Designing a minibinder for a bacterial MoaB/Mog domain protein

The target is a bacterial MoaB/Mog domain-containing protein.

Target sequence: MTVTVLTISDRASRGIYEDRSGPEIEAVLRERFPAAVLRREIVADEEPAIRAAFGRHEDADFILTTGGTGIGPRDVTPEATAAWCQRLLPGIAEALREASARETPMAMLSRGTAGLKGRTIVVNFPGSAKAARLGAETLAPVMEHALSMLAGGGHP

Starting binder: SEEEKEEKEIRKLLKVDFDMPSEEVHKRVSEFGKKVAKKGFSVDIDFLYTDKGILIKLYGYRDGKLKLYVLFDQEKKEKILEFYN

Here is the predicted structure of the unmutated complex.
Amino acid sequence: MTVTVLTISDRASRGIYEDRSGPEIEAVLRERFPAAVLRREIVADEEPAIRAAFGRHEDADFILTTGGTGIGPRDVTPEATAAWCQRLLPGIAEALREASARETPMAMLSRGTAGLKGRTIVVNFPGSAKAARLGAETLAPVMEHALSMLAGGGHP
Amino acid sequence: SEEEKEEKEIRKLLKVDFDMPSEEVHKRVSEFGKKVAKKGFSVDIDFLYTDKGILIKLYGYRDGKLKLYVLFDQEKKEKILEFYN
Repeated sequence: MTVTVLTISDRASRGIYEDRSGPEIEAVLRERFPAAVLRREIVADEEPAIRAAFGRHEDADFILTTGGTGIGPRDVTPEATAAWCQRLLPGIAEALREASARETPMAMLSRGTAGLKGRTIVVNFPGSAKAARLGAETLAPVMEHALSMLAGGGHP
Repeated sequence: SEEEKEEKEIRKLLKVDFDMPSEEVHKRVSEFGKKVAKKGFSVDIDFLYTDKGILIKLYGYRDGKLKLYVLFDQEKKEKILEFYN
């Protein structure tokens, strides 16, 4: 399994702010999937930069984003995701929002989505370290099975 | 030793040059990471794009210990591949 953790933050991309959410996601994945290849990249909150990063990581099984999912004018991660993906996976986004809603009513303001392109699944997590970790913990139990389903029609 | 044979094999897998496009370097390091993972390493790769090139750090762990480190800095033209005991 190859997973890219993509941090979307203007401040982190300029080195002004230390990314704490990416490492939290990686910690959950490393514990659950010790044999996984984990890749990390940081990009600005700009749709062309986000889509270029998706292209660089299109060989990954998962691209897990953190940041850019709110209602602010720079929050464009869901739009970049929808534009790049071939199909949306609304059940993933719903489960993540439901898990976050148990912790905060602010979860309803998240515009995070999920989708797929080819064999790559993209999932948006919120930008805070706590929320990003919770997203990874919620997703991790289904990640291997989701890839098996995505491959299943053409392999046995 | 078997470790020395594995180290020689791994060194041959990393095929990157400072004159390559950053996207090509990214692809080759990603493939290197997958090959190293198949040998039983847990692999973490940090990619940083700058206006002067790509910076890559790769960490290979085995039995919870750091065993492999790769640095590729296109701006500084620095390439390191090291093994630890």

All structures and outcomes here are model predictions, and none has been tested by experiment.

Problem: Might you tell me whether p.Lys34Arg + p.Phe47Tyr makes a weaker binder?

Solution: Yes, it is predicted to be weaker. Tyr47 keeps phenylalanine's contacts with target Arg39, Arg40, Glu41 and His57. On the binder's second helix, Arg34 retains the salt bridge to target Asp59, but leaves Thr2 and approaches the like-charged Arg39, a possible cost. The starting design remains the baseline.

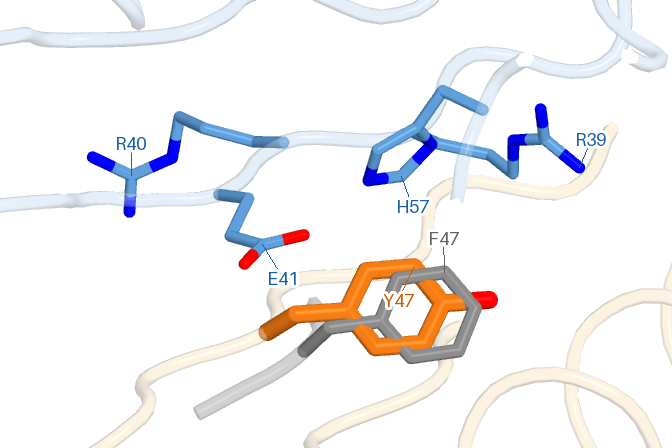
The p.Phe47Tyr edit beside target Arg39, Arg40, Glu41 and His57, with the old side chain gray, the new orange and the target blue. Throughout, dashed lines are the polar contacts of just the one model drawn; the discussion ignores those that don't recur across predictions.

Problem: Judge p.Lys34Gly + p.Ile45Leu: does binding drop?

Solution: Yes, predicted binding drops steeply, leaving no reliable placement. Glycine cannot bridge to target Asp59 and may loosen the helix. Leucine could disturb the binder's first strand, where Ile45 forms backbone hydrogen bonds with target Leu38 and Arg40.

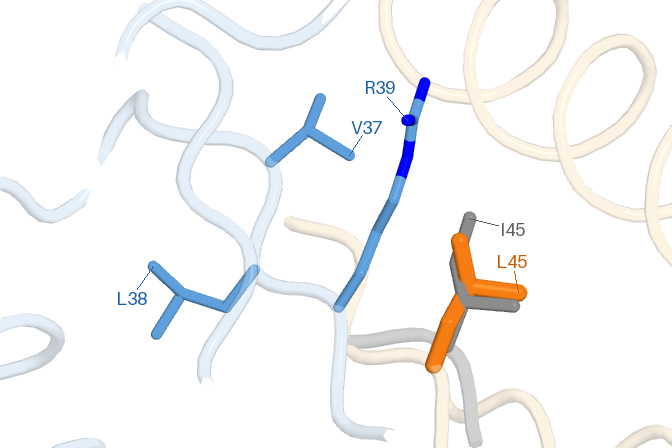
The p.Ile45Leu edit near target Val37, Leu38 and Arg39.

Problem: Would p.Gly33Ser + p.Ser42Ile + p.Val43Ala hurt binding?

Solution: Yes, it is predicted to hurt badly, and the docking becomes uncertain. Binder Gly33 grazes target Val37, Val43 rests against it, and Ser42 hydrogen-bonds to the backbone of target Pro34. Isoleucine lacks that hydroxyl, while alanine offers less packing and favors strands less.

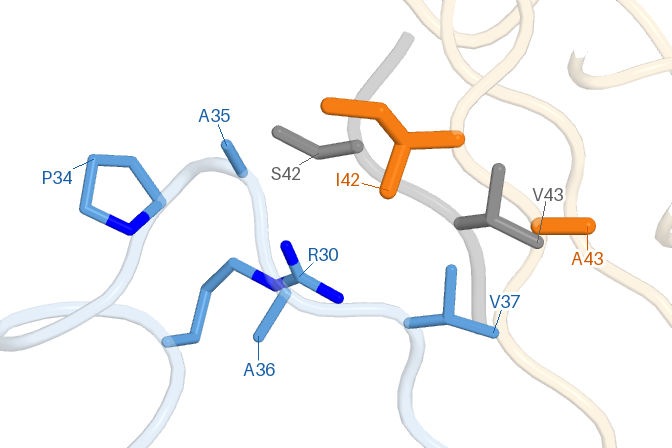
The p.Ser42Ile + p.Val43Ala edits near target Arg30, Pro34 and Val37.

Problem: Does p.Gly33Glu + p.Ile45Val make a weaker binder?

Solution: Yes, far weaker in the model, which finds no convincing fit. Glutamate may crowd a charge against target Val37, and valine has less to offer target Arg39 than Ile45 does.

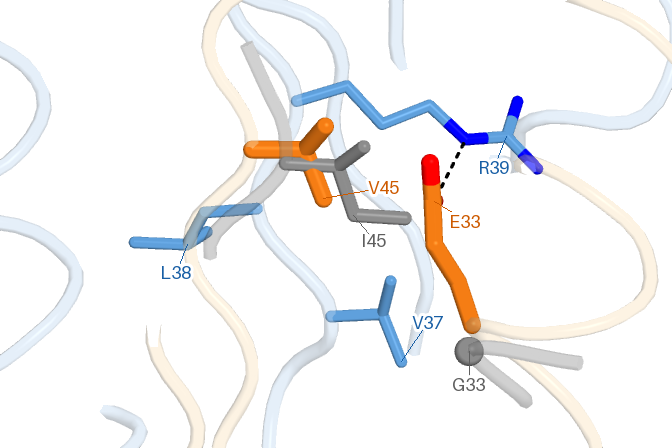
The p.Ile45Val + p.Gly33Glu edits near target Val37, Leu38 and Arg39.

Problem: Judge p.Lys8Glu + p.Val16Ile: does binding fall?

Solution: No, predicted binding climbs. Neither position, in the binder's first helix and a loop respectively, touches the target steadily before or after, so contacts do not explain the gain. This becomes the baseline.

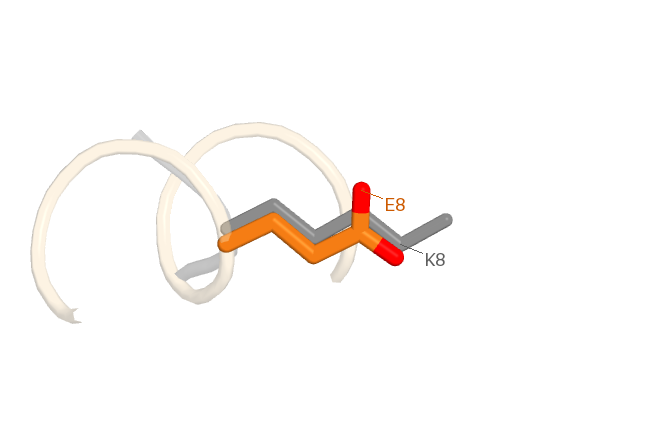
The p.Lys8Glu edit, with no target residue close enough to draw.

Problem: Would p.Phe47Trp + p.Tyr49Arg hurt how the binder sticks?

Solution: Yes, the predicted harm is large, with no dependable pose. Tryptophan may be too bulky for Phe47's place against target Arg39, Glu41 and His57. Tyr49 lies against target Glu41 and Arg56, and the latter could repel an arginine.

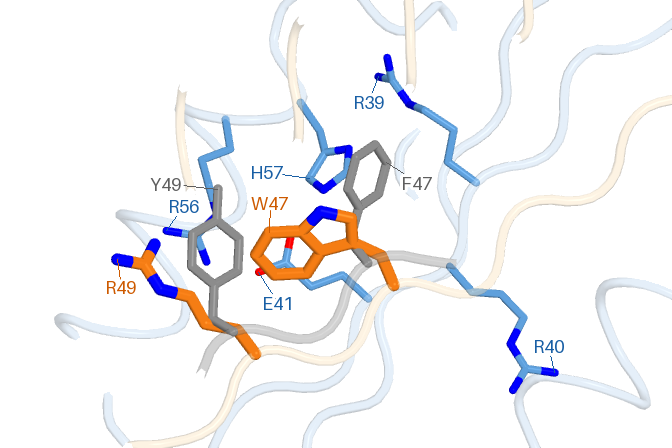
The p.Phe47Trp + p.Tyr49Arg edits among target Arg39, Glu41, Arg56 and His57.

Problem: Might p.Ser30Gly + p.Ser42Thr leave us with a weaker binder?

Solution: Yes, much weaker by prediction, and its position is unresolved. Glycine removes the helical side chain touching target Arg39. Threonine keeps a hydroxyl, but its branch may crowd target Arg30 and Pro34.

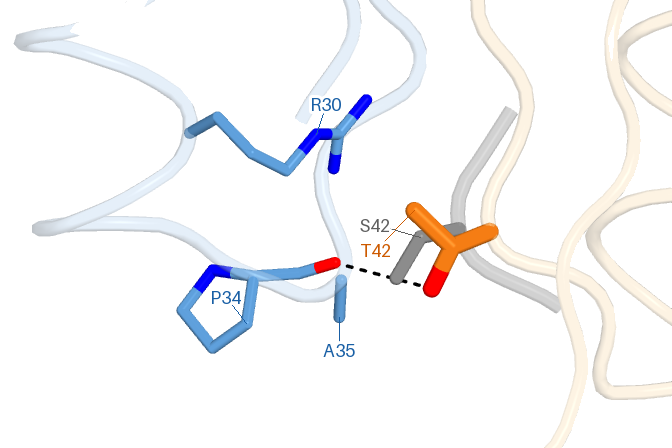
The p.Ser42Thr edit near target Arg30, Pro34 and Ala35.

Problem: Judge p.His26Gln + p.Phe47Glu + p.Tyr49Trp: does binding drop?

Solution: Yes, computed binding drops sharply, and no trustworthy complex emerges. All three original rings meet target Arg56 or His57, with binder His26 hydrogen-bonding to His57. Two rings vanish and one grows, while Glu47 risks repulsion from target Glu41.

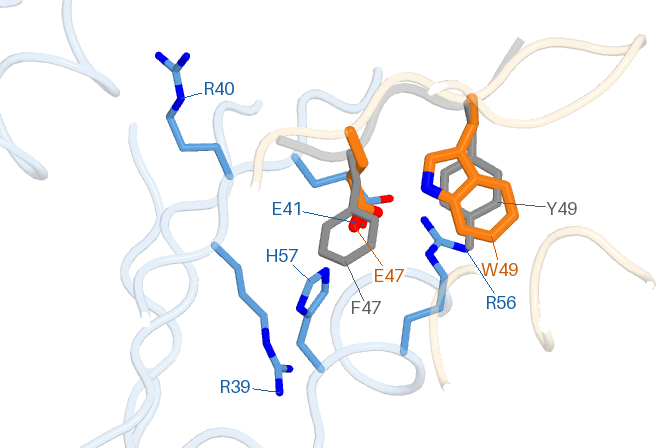
The p.Phe47Glu + p.Tyr49Trp edits, laid onto the earlier design's pose, near target Arg39, Glu41, Arg56 and His57.

Problem: Would p.Ser30Gly + p.Ala37Val + p.Asp46Glu hurt binding?

Solution: Yes, severely, the model predicts, and the binder has no settled position. Glycine and valine both suit helices poorly, and Ala37 already brushes target Ala35 and Val37. On the strand, a longer acid might shift Asp46's salt bridge with target Arg40.

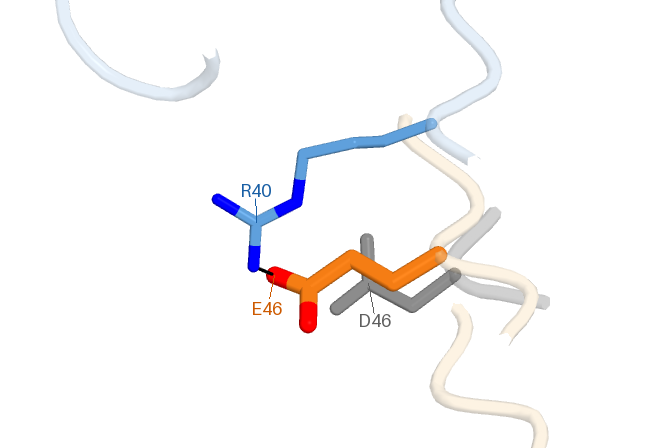
The p.Asp46Glu edit beside target Arg40.

Problem: Can you tell me whether p.Ser30Ile + p.Ala37Glu weakens the binder?

Solution: Yes, predicted binding is far weaker, with the arrangement in doubt. Both edits enlarge small helical residues facing the target, near its Arg39 and Val37 respectively, so crowding is plausible.

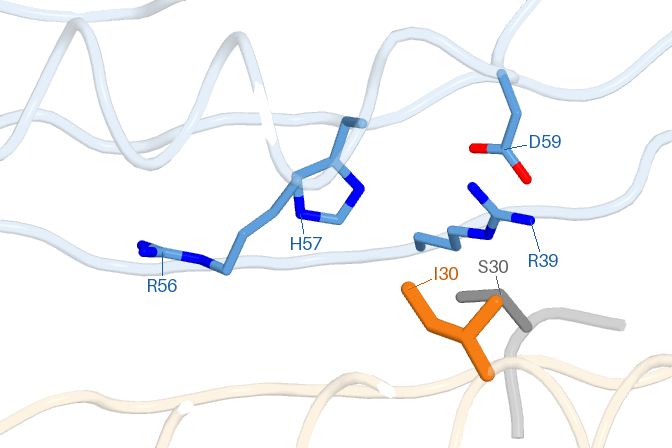
The p.Ser30Ile edit near target Arg39, Arg56, His57 and Asp59.

Problem: Judge p.Asp44Ile + p.Phe47Tyr: does binding fall?

Solution: Yes, modelled binding falls a long way. Ile44 trades a salt bridge with target Arg30, and an unfavorable approach to Glu26, for packing against both and Leu38. Binder Val43 loses its backbone hydrogen bond to Arg30. Tyr47 again preserves its contacts, but appears in two setbacks and cannot be cleared.

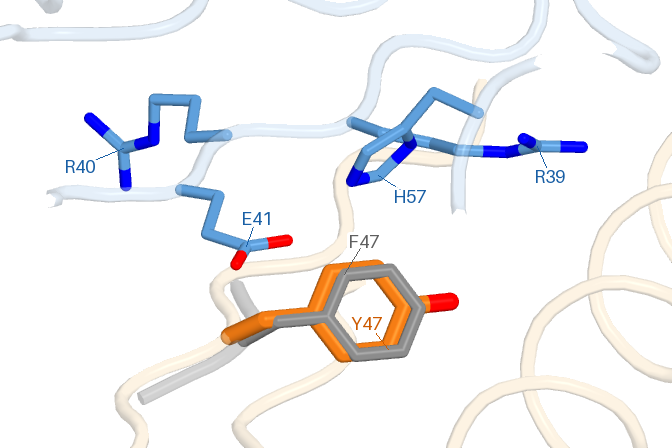
The p.Phe47Tyr edit beside target Arg39, Arg40, Glu41 and His57.

Problem: Would p.His26Tyr + p.Lys34Arg hurt binding?

Solution: Yes, it is expected to hurt greatly, and no credible pose remains. Tyrosine may overfill His26's spot against target Arg56 and His57, disrupting the hydrogen bond to His57. Arg34 keeps a positive charge near target Arg39.

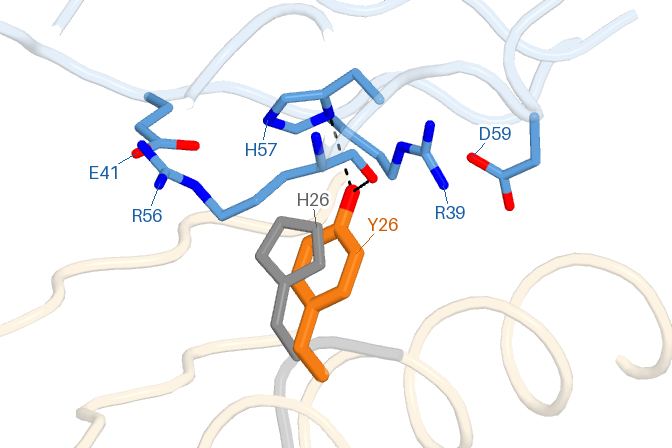
The p.His26Tyr edit near target Arg39, Glu41, Arg56 and His57.

Problem: Might p.Ser42Gly + p.Leu48Lys make a weaker binder?

Solution: Not weaker; stronger, in fact, by prediction. Gly42 gives up the hydrogen bond to target Pro34 and only skims Arg30 and the Pro34 to Ala36 loop. Binder position 48 has no lasting contact either way, but Asp46 now packs against target Arg40. Less bulk at 42 may let the strand settle, though neither edit is tested alone. Both join the baseline.

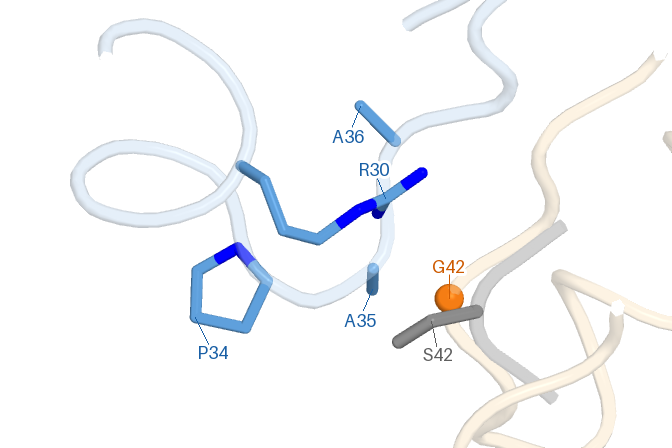
The p.Ser42Gly edit near target Arg30, Pro34, Ala35 and Ala36.

Problem: Judge p.Glu23Arg + p.Lys79Glu + p.Glu82Lys: does binding drop?

Solution: No, predicted binding rises. Arg23, on the second helix, reaches target Arg56, which glutamate did not hold. Despite their like charges, arginines can stack. Binder His26 gains a hydrogen bond to the Arg56 backbone and packing against His57. Positions 79 and 82, on the binder's fourth strand, make no steady target contact. The three share the credit and enter the baseline.

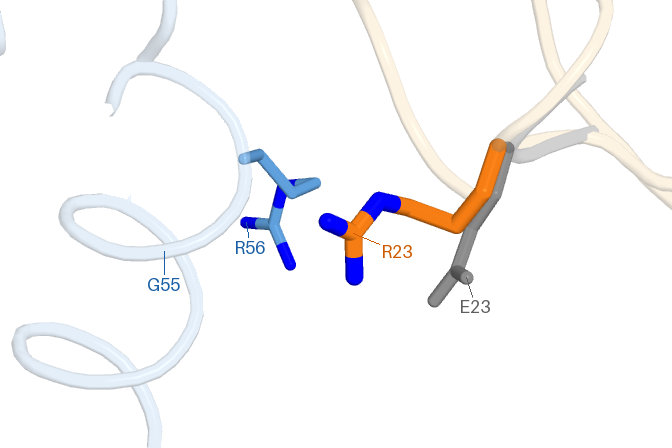
The p.Glu23Arg edit near target Gly55 and Arg56.

Problem: Would p.Asp44Leu hurt how the binder sticks?

Solution: No, it is predicted to help, and it is kept. Leu44 packs against target Leu38 and Arg40, replacing an acid near Glu26. This apparently outweighs losing the Arg30 salt bridge, along with the links from binder Ser30 and Ile45's side chain to target Arg39 and from Lys34 to target Asp59. Isoleucine's earlier setback may reflect its different branching, its companion edit or the older baseline.

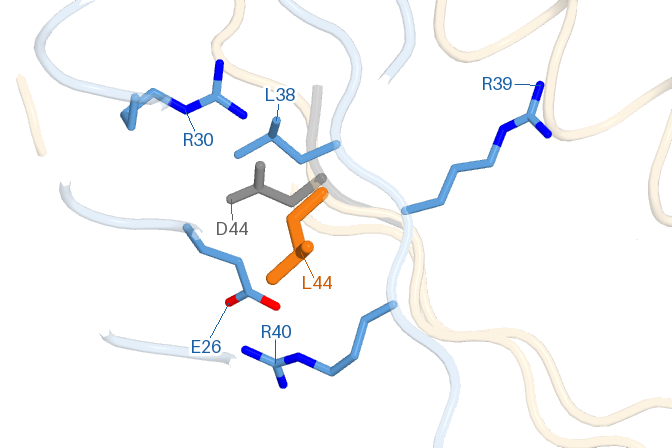
The p.Asp44Leu edit among target Glu26, Arg30, Leu38 and Arg40.

Problem: Might you tell me whether p.Lys34Ala + p.Tyr49Trp weakens the binder?

Solution: Yes, it is weaker in the model, so the baseline stands. Lys34 by now only grazes target Thr2 and Val37, and alanine keeps just the latter. Trp49 retains its packing and hydrogen-bonds to target Glu41, as does binder His26. However, His26 loses its bond to the target Arg56 backbone, and Asp46 its packing on target Arg40. These losses may outweigh the gains, which include extra packing by binder Leu44 and Ile45.

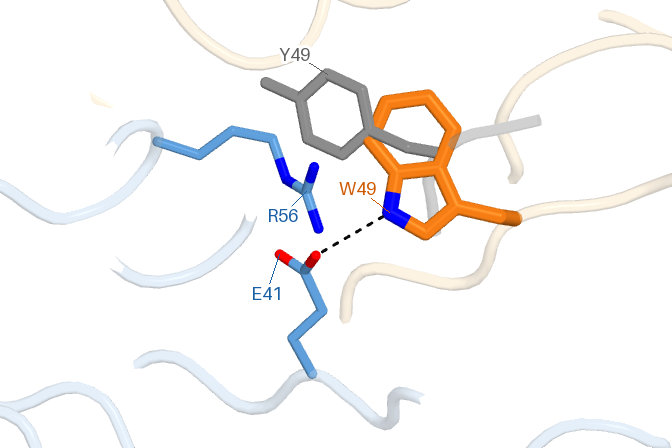
The p.Tyr49Trp edit beside target Glu41 and Arg56.

The best design carries p.Lys8Glu + p.Val16Ile + p.Glu23Arg + p.Ser42Gly + p.Asp44Leu + p.Leu48Lys + p.Lys79Glu + p.Glu82Lys. It is predicted to bind far better than the start, with a confidently modelled interface.

Final binder: SEEEKEEEEIRKLLKIDFDMPSREVHKRVSEFGKKVAKKGFGVLIDFKYTDKGILIKLYGYRDGKLKLYVLFDQEKKEEILKFYN

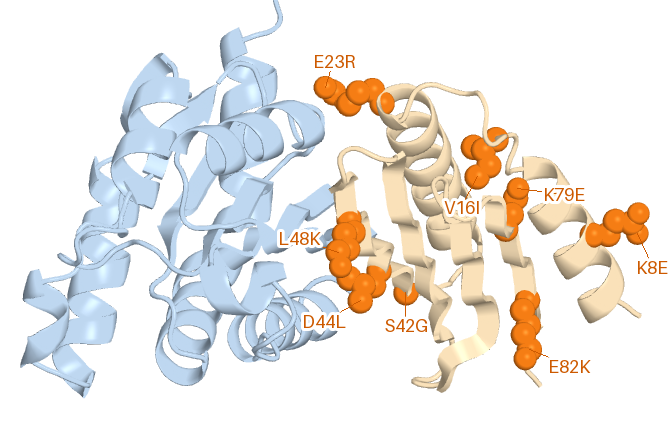
The final complex, with the target pale blue, the binder pale orange and side chains that differ from the start as orange spheres.

What does this target want? The predictions favor a binder strand paired backbone to backbone with target Leu38 and Arg40, through Val43, Ile45 and Phe47. Along it, they favor leucine at 44 against target Leu38 and Arg40, aspartate at 46 bridging to Arg40, and the rings of Phe47 and Tyr49 against Arg39, Glu41, Arg56 and His57. From the helix, His26 holds target Arg56 and His57. Glycine at binder position 42 and arginine at 23 belong to improved combinations.

The predictions discourage added bulk at binder positions 30, 33, 37 and 42, glycine in the contacting helix, and replacing His26, Lys34, Val43, Ile45, Phe47 or Tyr49. Each warning comes from combined edits, so no single residue's share is established.